The target is a glutathione S-transferase kappa from Rotaria, possibly a single domain of it: MFSIRFIRSYSTRKTREIIKFYYDFKSPYTYLALEPALQLEKDYPVQLRFIPWAFRAEETFGGNLQERNKLNWNKVRYLYLDCRRFANERGMIIRGPERLFDSRLSLIGGLYADKYEFLHPYAYRTFELFFNRQLNLENIDEITKLLYEASNKQIPFEKLAQDFQNYANNQGQQDYLNAQNEADQDQIFGVPTMVVRGEPFWGNDRISWVKKKLDSLKLSHDIQ

The starting design is a helical minibinder of 64 residues: DEELQETKDFAEFVFGSDKLFDEFMKEFKESGGTTADEMFDFLIEFHEEKNLNLLEIMLSFFFS

Predicted structure:
């Protein structure tokens, strides 16, 4: 029974289209986008590839803030209200941070969790705790506990802690740099950004356009 | 008033700590302010007088 099933089965099998999802744990708009973006994996034959990217804002917004202080505060007030509208609709808590956090360690944690296939529970919990002021993104002990819990404790804690520390100090640094280089090649300027066949969609409020793009591709493939 | 409460919630978000927010609210009340617009303007003045970097934190937060 070795007819043409091989060729026609292969061409009609639903392969998952890869969608890049550029993200940062300190981004409230990325947190707002997380569940709707992951819902795409349930509604379409797609898989999200999470790529860490941390915006370096100081030089962009630097200079004389006092001269533009009122205008920038008006912008911040608007972004707060906009973010609050989305969060209220979803029943989510998003509290402001106590300080500027460096998210690199937590994002390297995401790379570690992705390598071992438990990224989603790690990402959900990390966002949730950070936006409730209950997580220091820079603290390796706190990140390691999150990784351990997200893995369903499949690895003894001490082994995971040593493995993650080694990863974060070595290969994780290179993996993070590679992600930043990929973001530069995709001309990423903010998060969340989703990329579908090279076409970027920036912002929590652009997921409806991602769906329209995927519908278009699905119709093309169905006709063929 | 709903607008005043929204501005109070915004201030609590911006200050990022109960201690700093409580100090702000105390000084706002002592200033005699009563409206949302007065509270927003006072937040900007308070931030500048205390030499805080909250604007940078907020801009980085929303554009990170």
């Amino acid at each position: 029974m070795f007819s043409i099933r091989f060729i026609r089965s292969y061409s009609t099998r639903k392969t998952r289209e890869i969608i890049k999802f550029y993200y940062d744990f300190k981004s409230p708009y990325t947190y707002l986008a997380l569940e709707p973006a992951l819902q795409l994996e349930k509604d379409y034959p797609v898989q999200l590839r999470f790529i860490p990217w941390a915006f370096r804002a100081e030089e962009t917004f630097g200079g004389n803030l006092q001269e533009r202080n009122k205008l920038n505060w008006n912008k911040v007030r608007y972004l707060y209200l906009d973010c609050r509208r989305f969060a209220n609709e979803r029943g989510m808590i998003i509290r402001g941070p106590e300080r500027l956090f460096d998210s690199r360690l937590s994002l390297i944690g995401g790379l570690y969790a992705d390598k071992y296939e438990f990224l989603h529970p790690y990402a959900y919990r990390t966002f949730e705790l950070f936006f409730n002021r209950q997580l220091n993104l820079e603290n390796i002990d706190e990140i390691t506990k999150l990784l351990y819990e997200a893995s369903n404790k499949q690895i003894p804690f001490e082994k995971l802690a040593q493995d993650f520390q080694n990863y974060a100090n070595n290969q994780g640094q290179q993996d993070y740099l590679n992600a930043q280089n990929e973001a530069d090649q995709d001309q990423i300027f903010g998060v969340p950004t989703m990329v579908v066949r090279g076409e970027p969609f920036w912002g929590n409020d652009r997921i409806s356009w991602v769906k329209k793009k995927l519908d278009s591709l699905k119709l093309s493939h169905d006709i063929q | 008033d709903e607008e005043l409460q929204e501005t109070k919630d915004f201030a609590e978000f911006v200050f990022g700590s109960d201690k700093l927010f409580d100090e702000f609210m105390k000084e706002f009340k002592e200033s005699g302010g009563t409206t949302a617009d007065e509270m927003f303007d006072f937040l900007i003045e308070f931030h500048e007088e205390k030499n805080l970097n909250l604007l940078e934190i907020m801009l980085s937060f929303f554009f990170s």

The site is largely helical and nonpolar. Target W73, V76, L79 and Y80 form its middle, with the basic K70, R77 and R84 nearby and a loop from I94 to L100 alongside. The binder meets this surface with helices 1, 3 and 4. All structures and binding changes here are computational predictions rather than experimental observations. Each mutant carries several swaps in the binder and is compared with the baseline, the best design up to that point.

## Mutant 1: helices 1 and 4

Together, T7→L, F13→M, I57→S and M58→I are expected to reduce affinity sharply. Binder F13 lies across target Y80, I94, R95 and G96, whereas methionine keeps only Y80 and G96. Position 58 shifts from target P97 toward W73, and L7 cannot repeat threonine's hydrogen bond to target R77. Thinner coverage of the target loop may contribute, but no swap is tested alone.

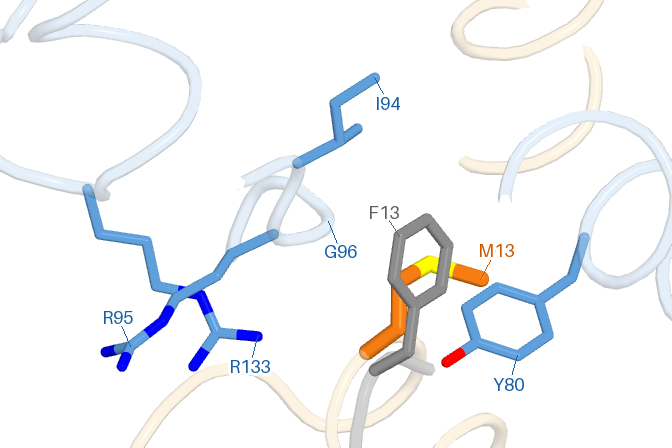
F13→M beside target Y80, I94, R95 and G96, with the old side chain gray, the new one orange and target residues blue. Throughout, dashed lines are the polar contacts of just the one model drawn; some don't hold up in repeat predictions, and the text doesn't count them.

## Mutant 2: positions 47 and 58

H47→D with M58→N gives a better predicted binder. Both new side chains keep their predecessors' partners: binder D47 touches target W73, and binder N58 touches target V76 and P97. Binder I57 now also reaches that proline. The shorter asparagine may let helix 4 settle against the loop, although the contacts explain little of the gain. Both swaps enter the baseline.

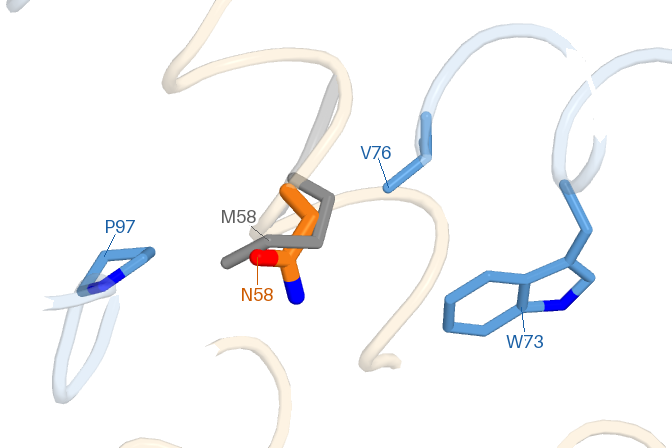
M58→N near target W73, V76 and P97.

## Mutant 3: positions 40 and 63

With F40→P and F63→L, predicted affinity falls steeply. Binder F40 spans target K70, W73 and R77, but proline touches only W73. Binder L63 holds target L79 while giving up target F55 and F61. Proline lacks a backbone NH and may distort helix 3, which would fit binder I44 also slipping off target K70.

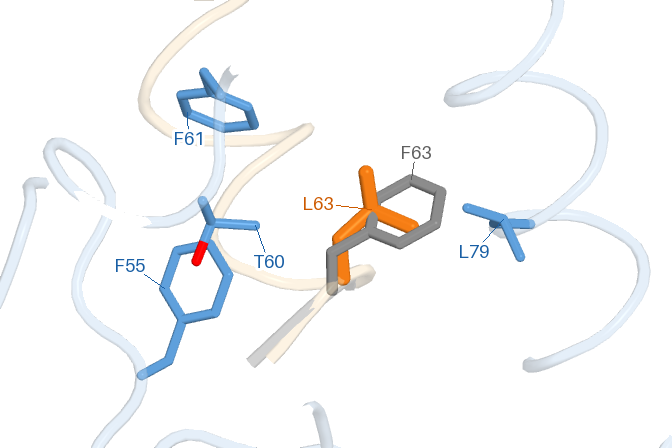
F63→L beside target F55, T60, F61 and L79.

## Mutant 4: four aromatic positions

The mutant carrying D9→F, F40→R, F61→L and F62→L is a much poorer predicted binder. Binder F62 occupies a pocket lined by target P28, L79, Y80 and C83, of which leucine reaches only L79. Binder L61 loses target P28, I94 and F131, finding K26 and L100 instead. Smaller side chains probably leave this surface underfilled, and binder R40 brings positive charge to an already basic region.

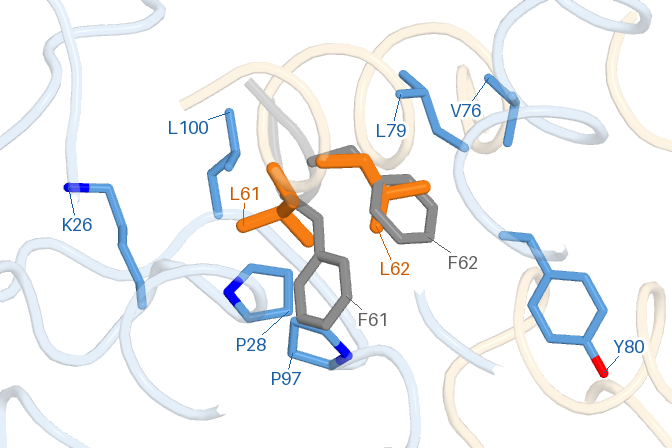
F61→L and F62→L among target K26, P28, L79, Y80, P97 and L100.

## Mutant 5: positions 44 and 62

Pairing I44→V with F62→W is expected to reduce affinity greatly. The tryptophan keeps the phenylalanine's pocket partners and adds target Y29 and V76, yet binder N58 leaves target P97, and binder V44 falls short of target K70. The larger ring may push helix 4 out of position. More contact need not mean a better fit.

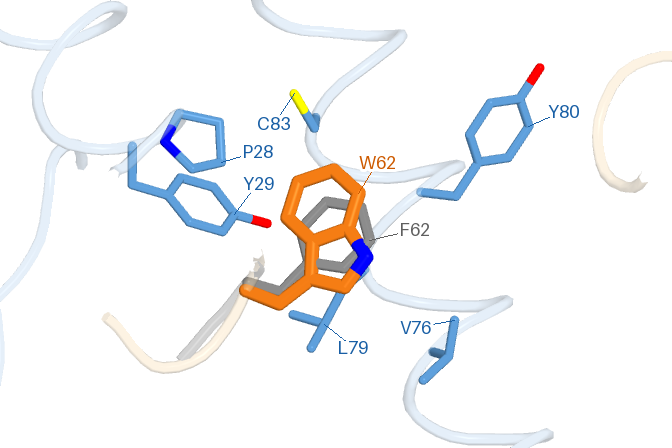
F62→W among target P28, Y29, V76, L79, Y80 and C83.

## Mutant 6: positions 7, 40, 54 and 63

The combination of T7→V, F40→I, L54→R and F63→L is expected to enhance affinity. Binder R54 still rests against target W73 and adds hydrogen bonds to the backbone of target P97 and E98, a natural role for a long side chain tipped with donors. Elsewhere contact shrinks: binder V7 loses the hydrogen bond to target R77, I40 keeps only that arginine, and L63 keeps only target L79.

No swap can take sole credit, and all four join the baseline. Since F63→L also appears in mutant 3, suspicion there falls more heavily on the proline.

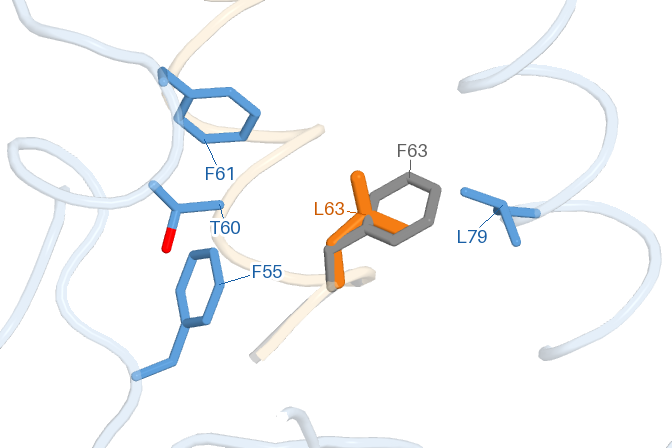
F63→L with target F55, T60, F61 and L79.

## Mutant 7: positions 9, 44, 56 and 58

D9→E, I44→V, E56→L and N58→D yield a poorer predicted binder. Binder E9 forms a salt bridge with target R84, L56 adds target F61, and V44 stays on target W73. Binder D58, however, only grazes target V76 and P97. A charge is harder to bury than an amide, which may outweigh the additions.

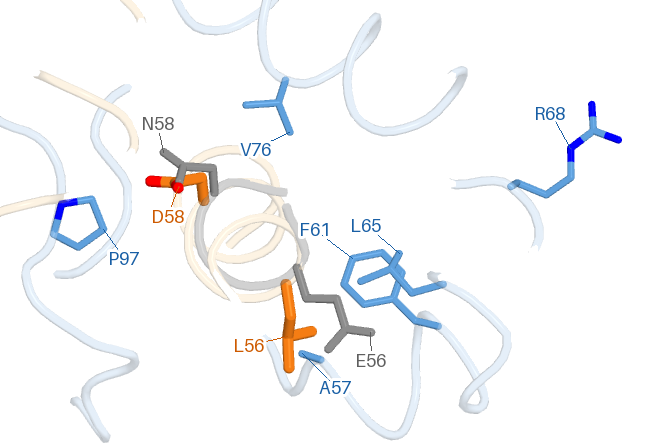
E56→L and N58→D near target F61, L65, V76 and P97.

## Mutant 8: position 40 and the C-terminal end

Predicted affinity drops with I40→V, I57→L, L59→T and S64→K. Binder L59 nestles among target F61, N72 and V76, while the smaller, polar threonine just brushes V76. Binder V40 largely withdraws from target R77, and L57 keeps its partners. Binder K64 gains a salt bridge to target D205 and contacts with Y29 and W202, but abandons serine's backbone hydrogen bond with target V191. The new contacts apparently fail to repay the losses.

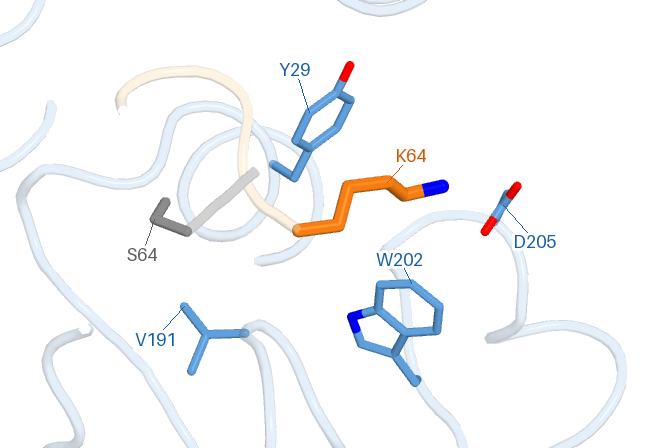
S64→K near target Y29, V191, W202 and D205, with the old binder laid onto the new pose.

## Mutant 9: positions 7, 41, 43 and 55

V7→T, D41→Q, L43→I and L55→V leave predicted affinity essentially unchanged, so the baseline stays. Binder I43 and V55 preserve contact with target W73, as might be expected of similar aliphatic side chains. Binder Q41 loses the salt bridge to target K70, while binder E12 gains bridges to target R95 and R133. These exchanges may cancel, or may simply matter little.

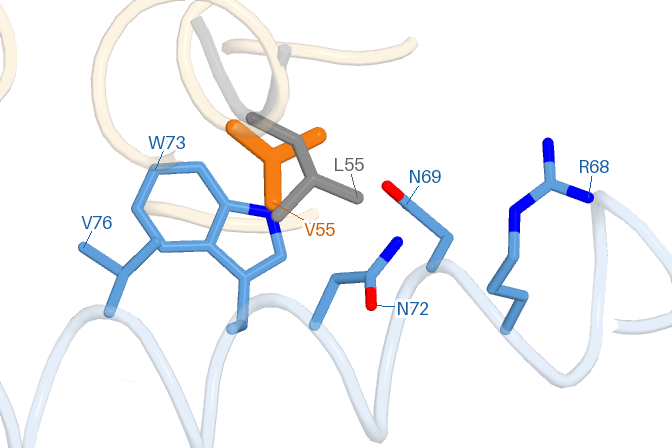
L55→V beside target N72, W73 and V76.

## Mutant 10: positions 57 and 62

A far poorer predicted binder results from I57→L and F62→R. Binder L57 loses target P97, and R62 retains only target L79 from the pocket. Arginine is the likelier cause, since a flexible, charged side chain is a poor substitute for a flat ring in nonpolar surroundings.

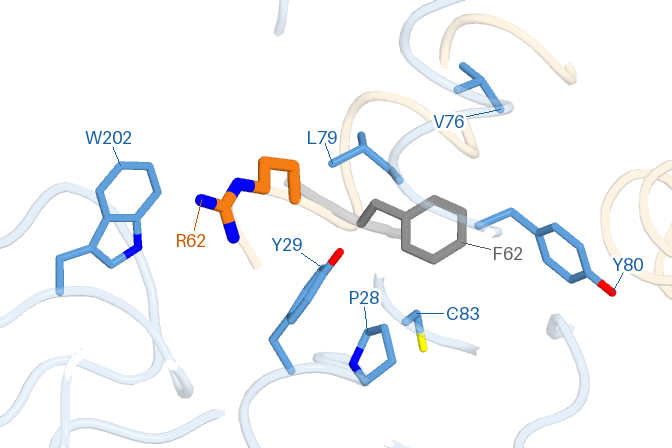
F62→R among target P28, L79, Y80 and C83.

## Mutant 11: position 15 and helix 4

F15→L, R54→L, E56→K and S60→A are expected to have little net effect on affinity and are not kept. Returning binder position 54 to leucine removes the hydrogen bonds to the target loop but preserves contact with target W73. Meanwhile binder K56 reaches target L100, and binder E12 and D18 form salt bridges with target R95. The hydrogen bonds from R54 therefore look dispensable, or at least replaceable.

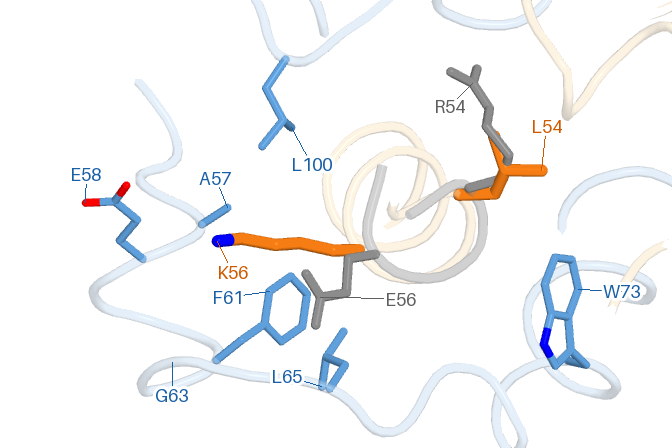
E56→K and R54→L near target E58, L65, W73 and L100.

## Mutant 12: positions 8 and 28

With K8→I and F28→W, the design is predicted to bind about as well as the baseline, which is retained. Neither position makes lasting contact with the target before or after, so the swaps have little direct hold on the interface.

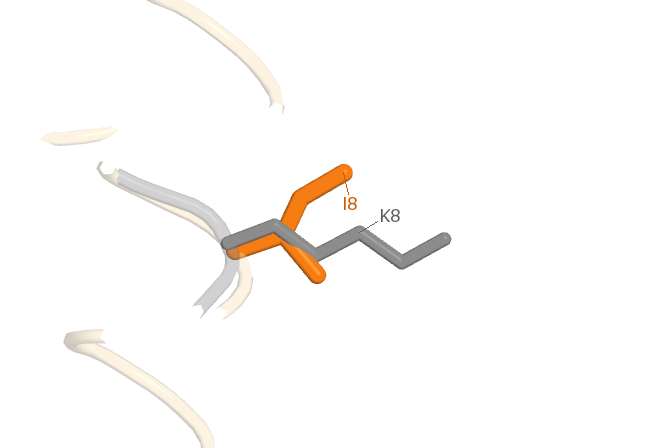
K8→I, with no target residue close enough to be drawn.

## Mutant 13: positions 47, 55, 56 and 60

D47→A, L55→F, E56→Y and S60→I are expected to reduce affinity. The bulkier binder F55 adds target L65, E67 and V76, while Y56 and I60 both press against target L100. At the same time, binder N58 loses target V76, L59 loses target N72, and A47 scarcely reaches target W73. The added bulk may be displacing neighbours that already fit.

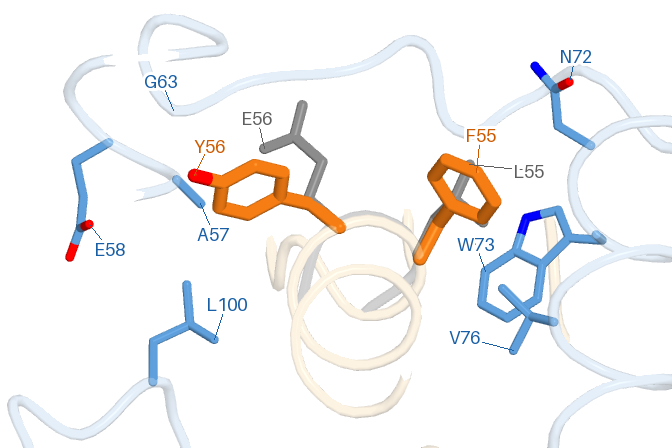
L55→F and E56→Y near target N72, W73, V76 and L100.

## Mutant 14: positions 6, 10, 53 and 57

The swaps E6→D, F10→R, N53→S and I57→V make a much poorer predicted binder. The complex cannot be modelled reliably, so the new contacts are unknown. In the baseline, binder F10 sits among target W73, V76, R77 and Y80. Replacing that ring with a positive charge beside a target arginine is a plausible cause, though an unproven one.

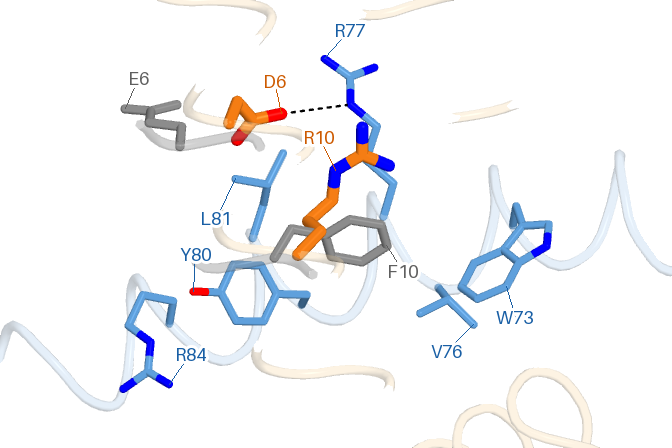
F10→R and E6→D with target W73, V76, R77, Y80 and R84.

## Mutant 15: positions 28 and 42

F28→W and F42→L make no appreciable difference to predicted affinity and are set aside. Both positions stay clear of the target. Binder E6 picks up a contact with target L81, without evident benefit.

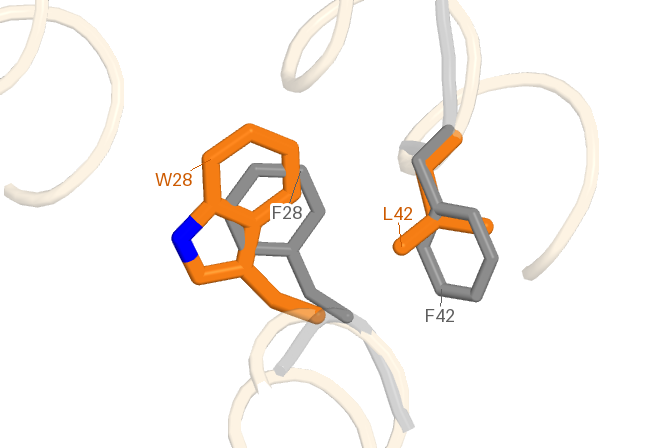
F28→W and F42→L, with no target residue near enough to be shown.

## Mutant 16: positions 41, 56, 63 and 64

D41→N, E56→L, L63→V and S64→Q lower predicted affinity. Binder V63 leaves target L79 for target F61, and L56 leaves target L65 for target F61 and L100. Binder Q64 keeps the backbone bond to target V191 and adds hydrogen bonds to target K26 and W202. Binder N41 loses the salt bridge to target K70, but mutant 9 tolerates that loss, so the changes around helix 4 seem likelier causes.

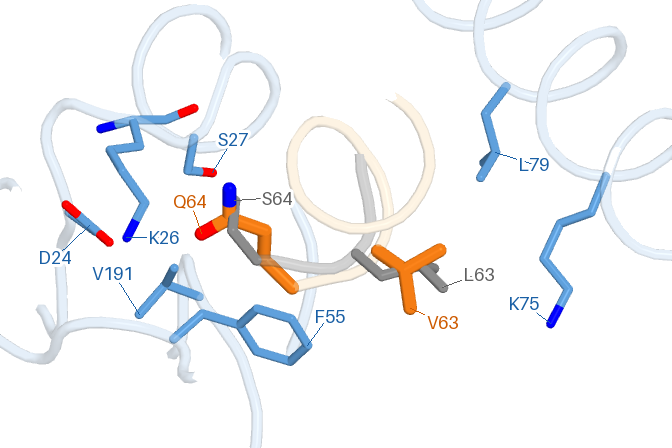
S64→Q and L63→V near target K26, S27, F55, L79 and V191.

## Mutant 17: positions 10, 12, 54 and 62

Affinity is expected to fall substantially with F10→Y, E12→W, R54→F and F62→V. Binder Y10 and F54 both lose target W73, and V62 touches only target L79. Binder W12 finds target R95, apparently to little avail. As with leucine, a smaller side chain at position 62 leaves much of the pocket untouched, which probably adds to the cost.

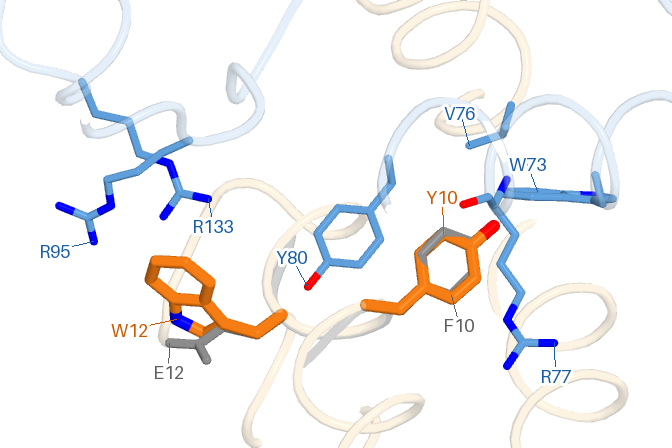
F10→Y and E12→W near target W73, R77, Y80, R95 and R133.

## Mutant 18: positions 40, 48, 59 and 64

I40→V, E48→V, L59→D and S64→T produce a poorer predicted binder. Binder D59 trades leucine's snug fit for a salt bridge with target K75, and T64 exchanges target F55 and V191 for W202. Binder V40 again draws back from target R77, while position 48 stays off the interface. As in mutant 8, new polar contacts seem not to replace lost packing.

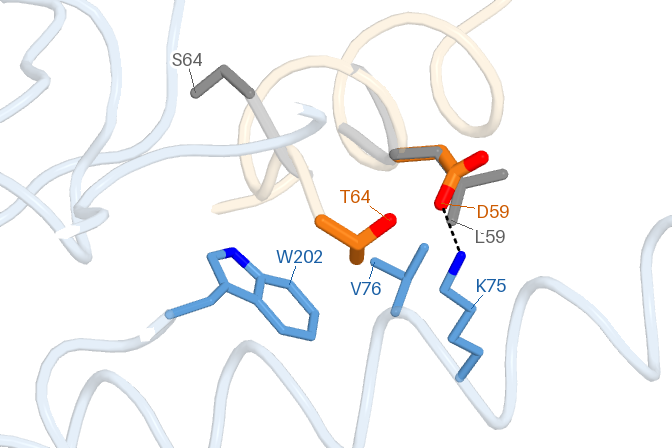
S64→T and L59→D near target K75, V76 and W202, with the old binder superimposed on the new pose.

## What the target wants

The best design is mutant 6, which carries T7→V, F40→I, H47→D, L54→R, M58→N and F63→L: DEELQEVKDFAEFVFGSDKLFDEFMKEFKESGGTTADEMIDFLIEFDEEKNLNRLEINLSFFLS

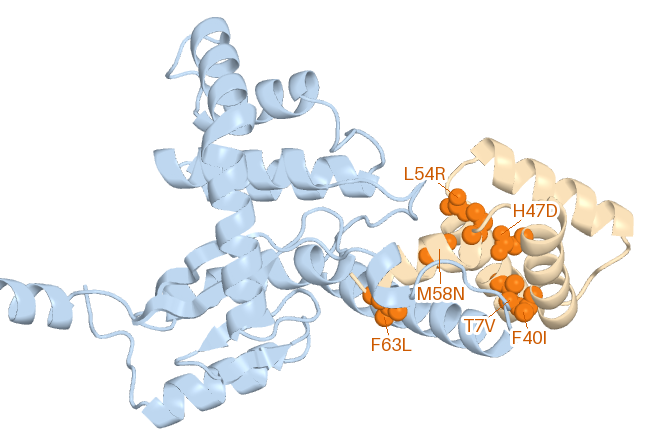
The final complex, with the target pale blue, the binder pale orange and side chains that differ from the start as orange spheres.

This design is a far better predicted binder than the start, and its interface is modelled with confidence. Because swaps always come in groups, the preferences at individual positions remain inferences.

The predictions favor phenylalanine at binder position 62, in the pocket of target P28, L79, Y80 and C83. Every mutant with a smaller, larger or charged residue there fares much worse. They also favor keeping binder F10 against target W73 and Y80, and binder F13 and F61 against the target loop around G96 and P97.

Around these rings, the modelled interface prefers moderate aliphatic side chains: binder L43, I44 and L55 at target W73, I40 at target R77, L59 at target V76, and L63 at target L79. Neutral N58 suits the space by target V76 and P97, and S64 allows backbone pairing with target V191. Position 54 accepts arginine or leucine.

The predictions discourage proline within helix 3, charge at binder positions 10, 58, 59 and 62, and extra bulk along helix 4. They give no support to trading a well-fitted nonpolar side chain for a salt bridge.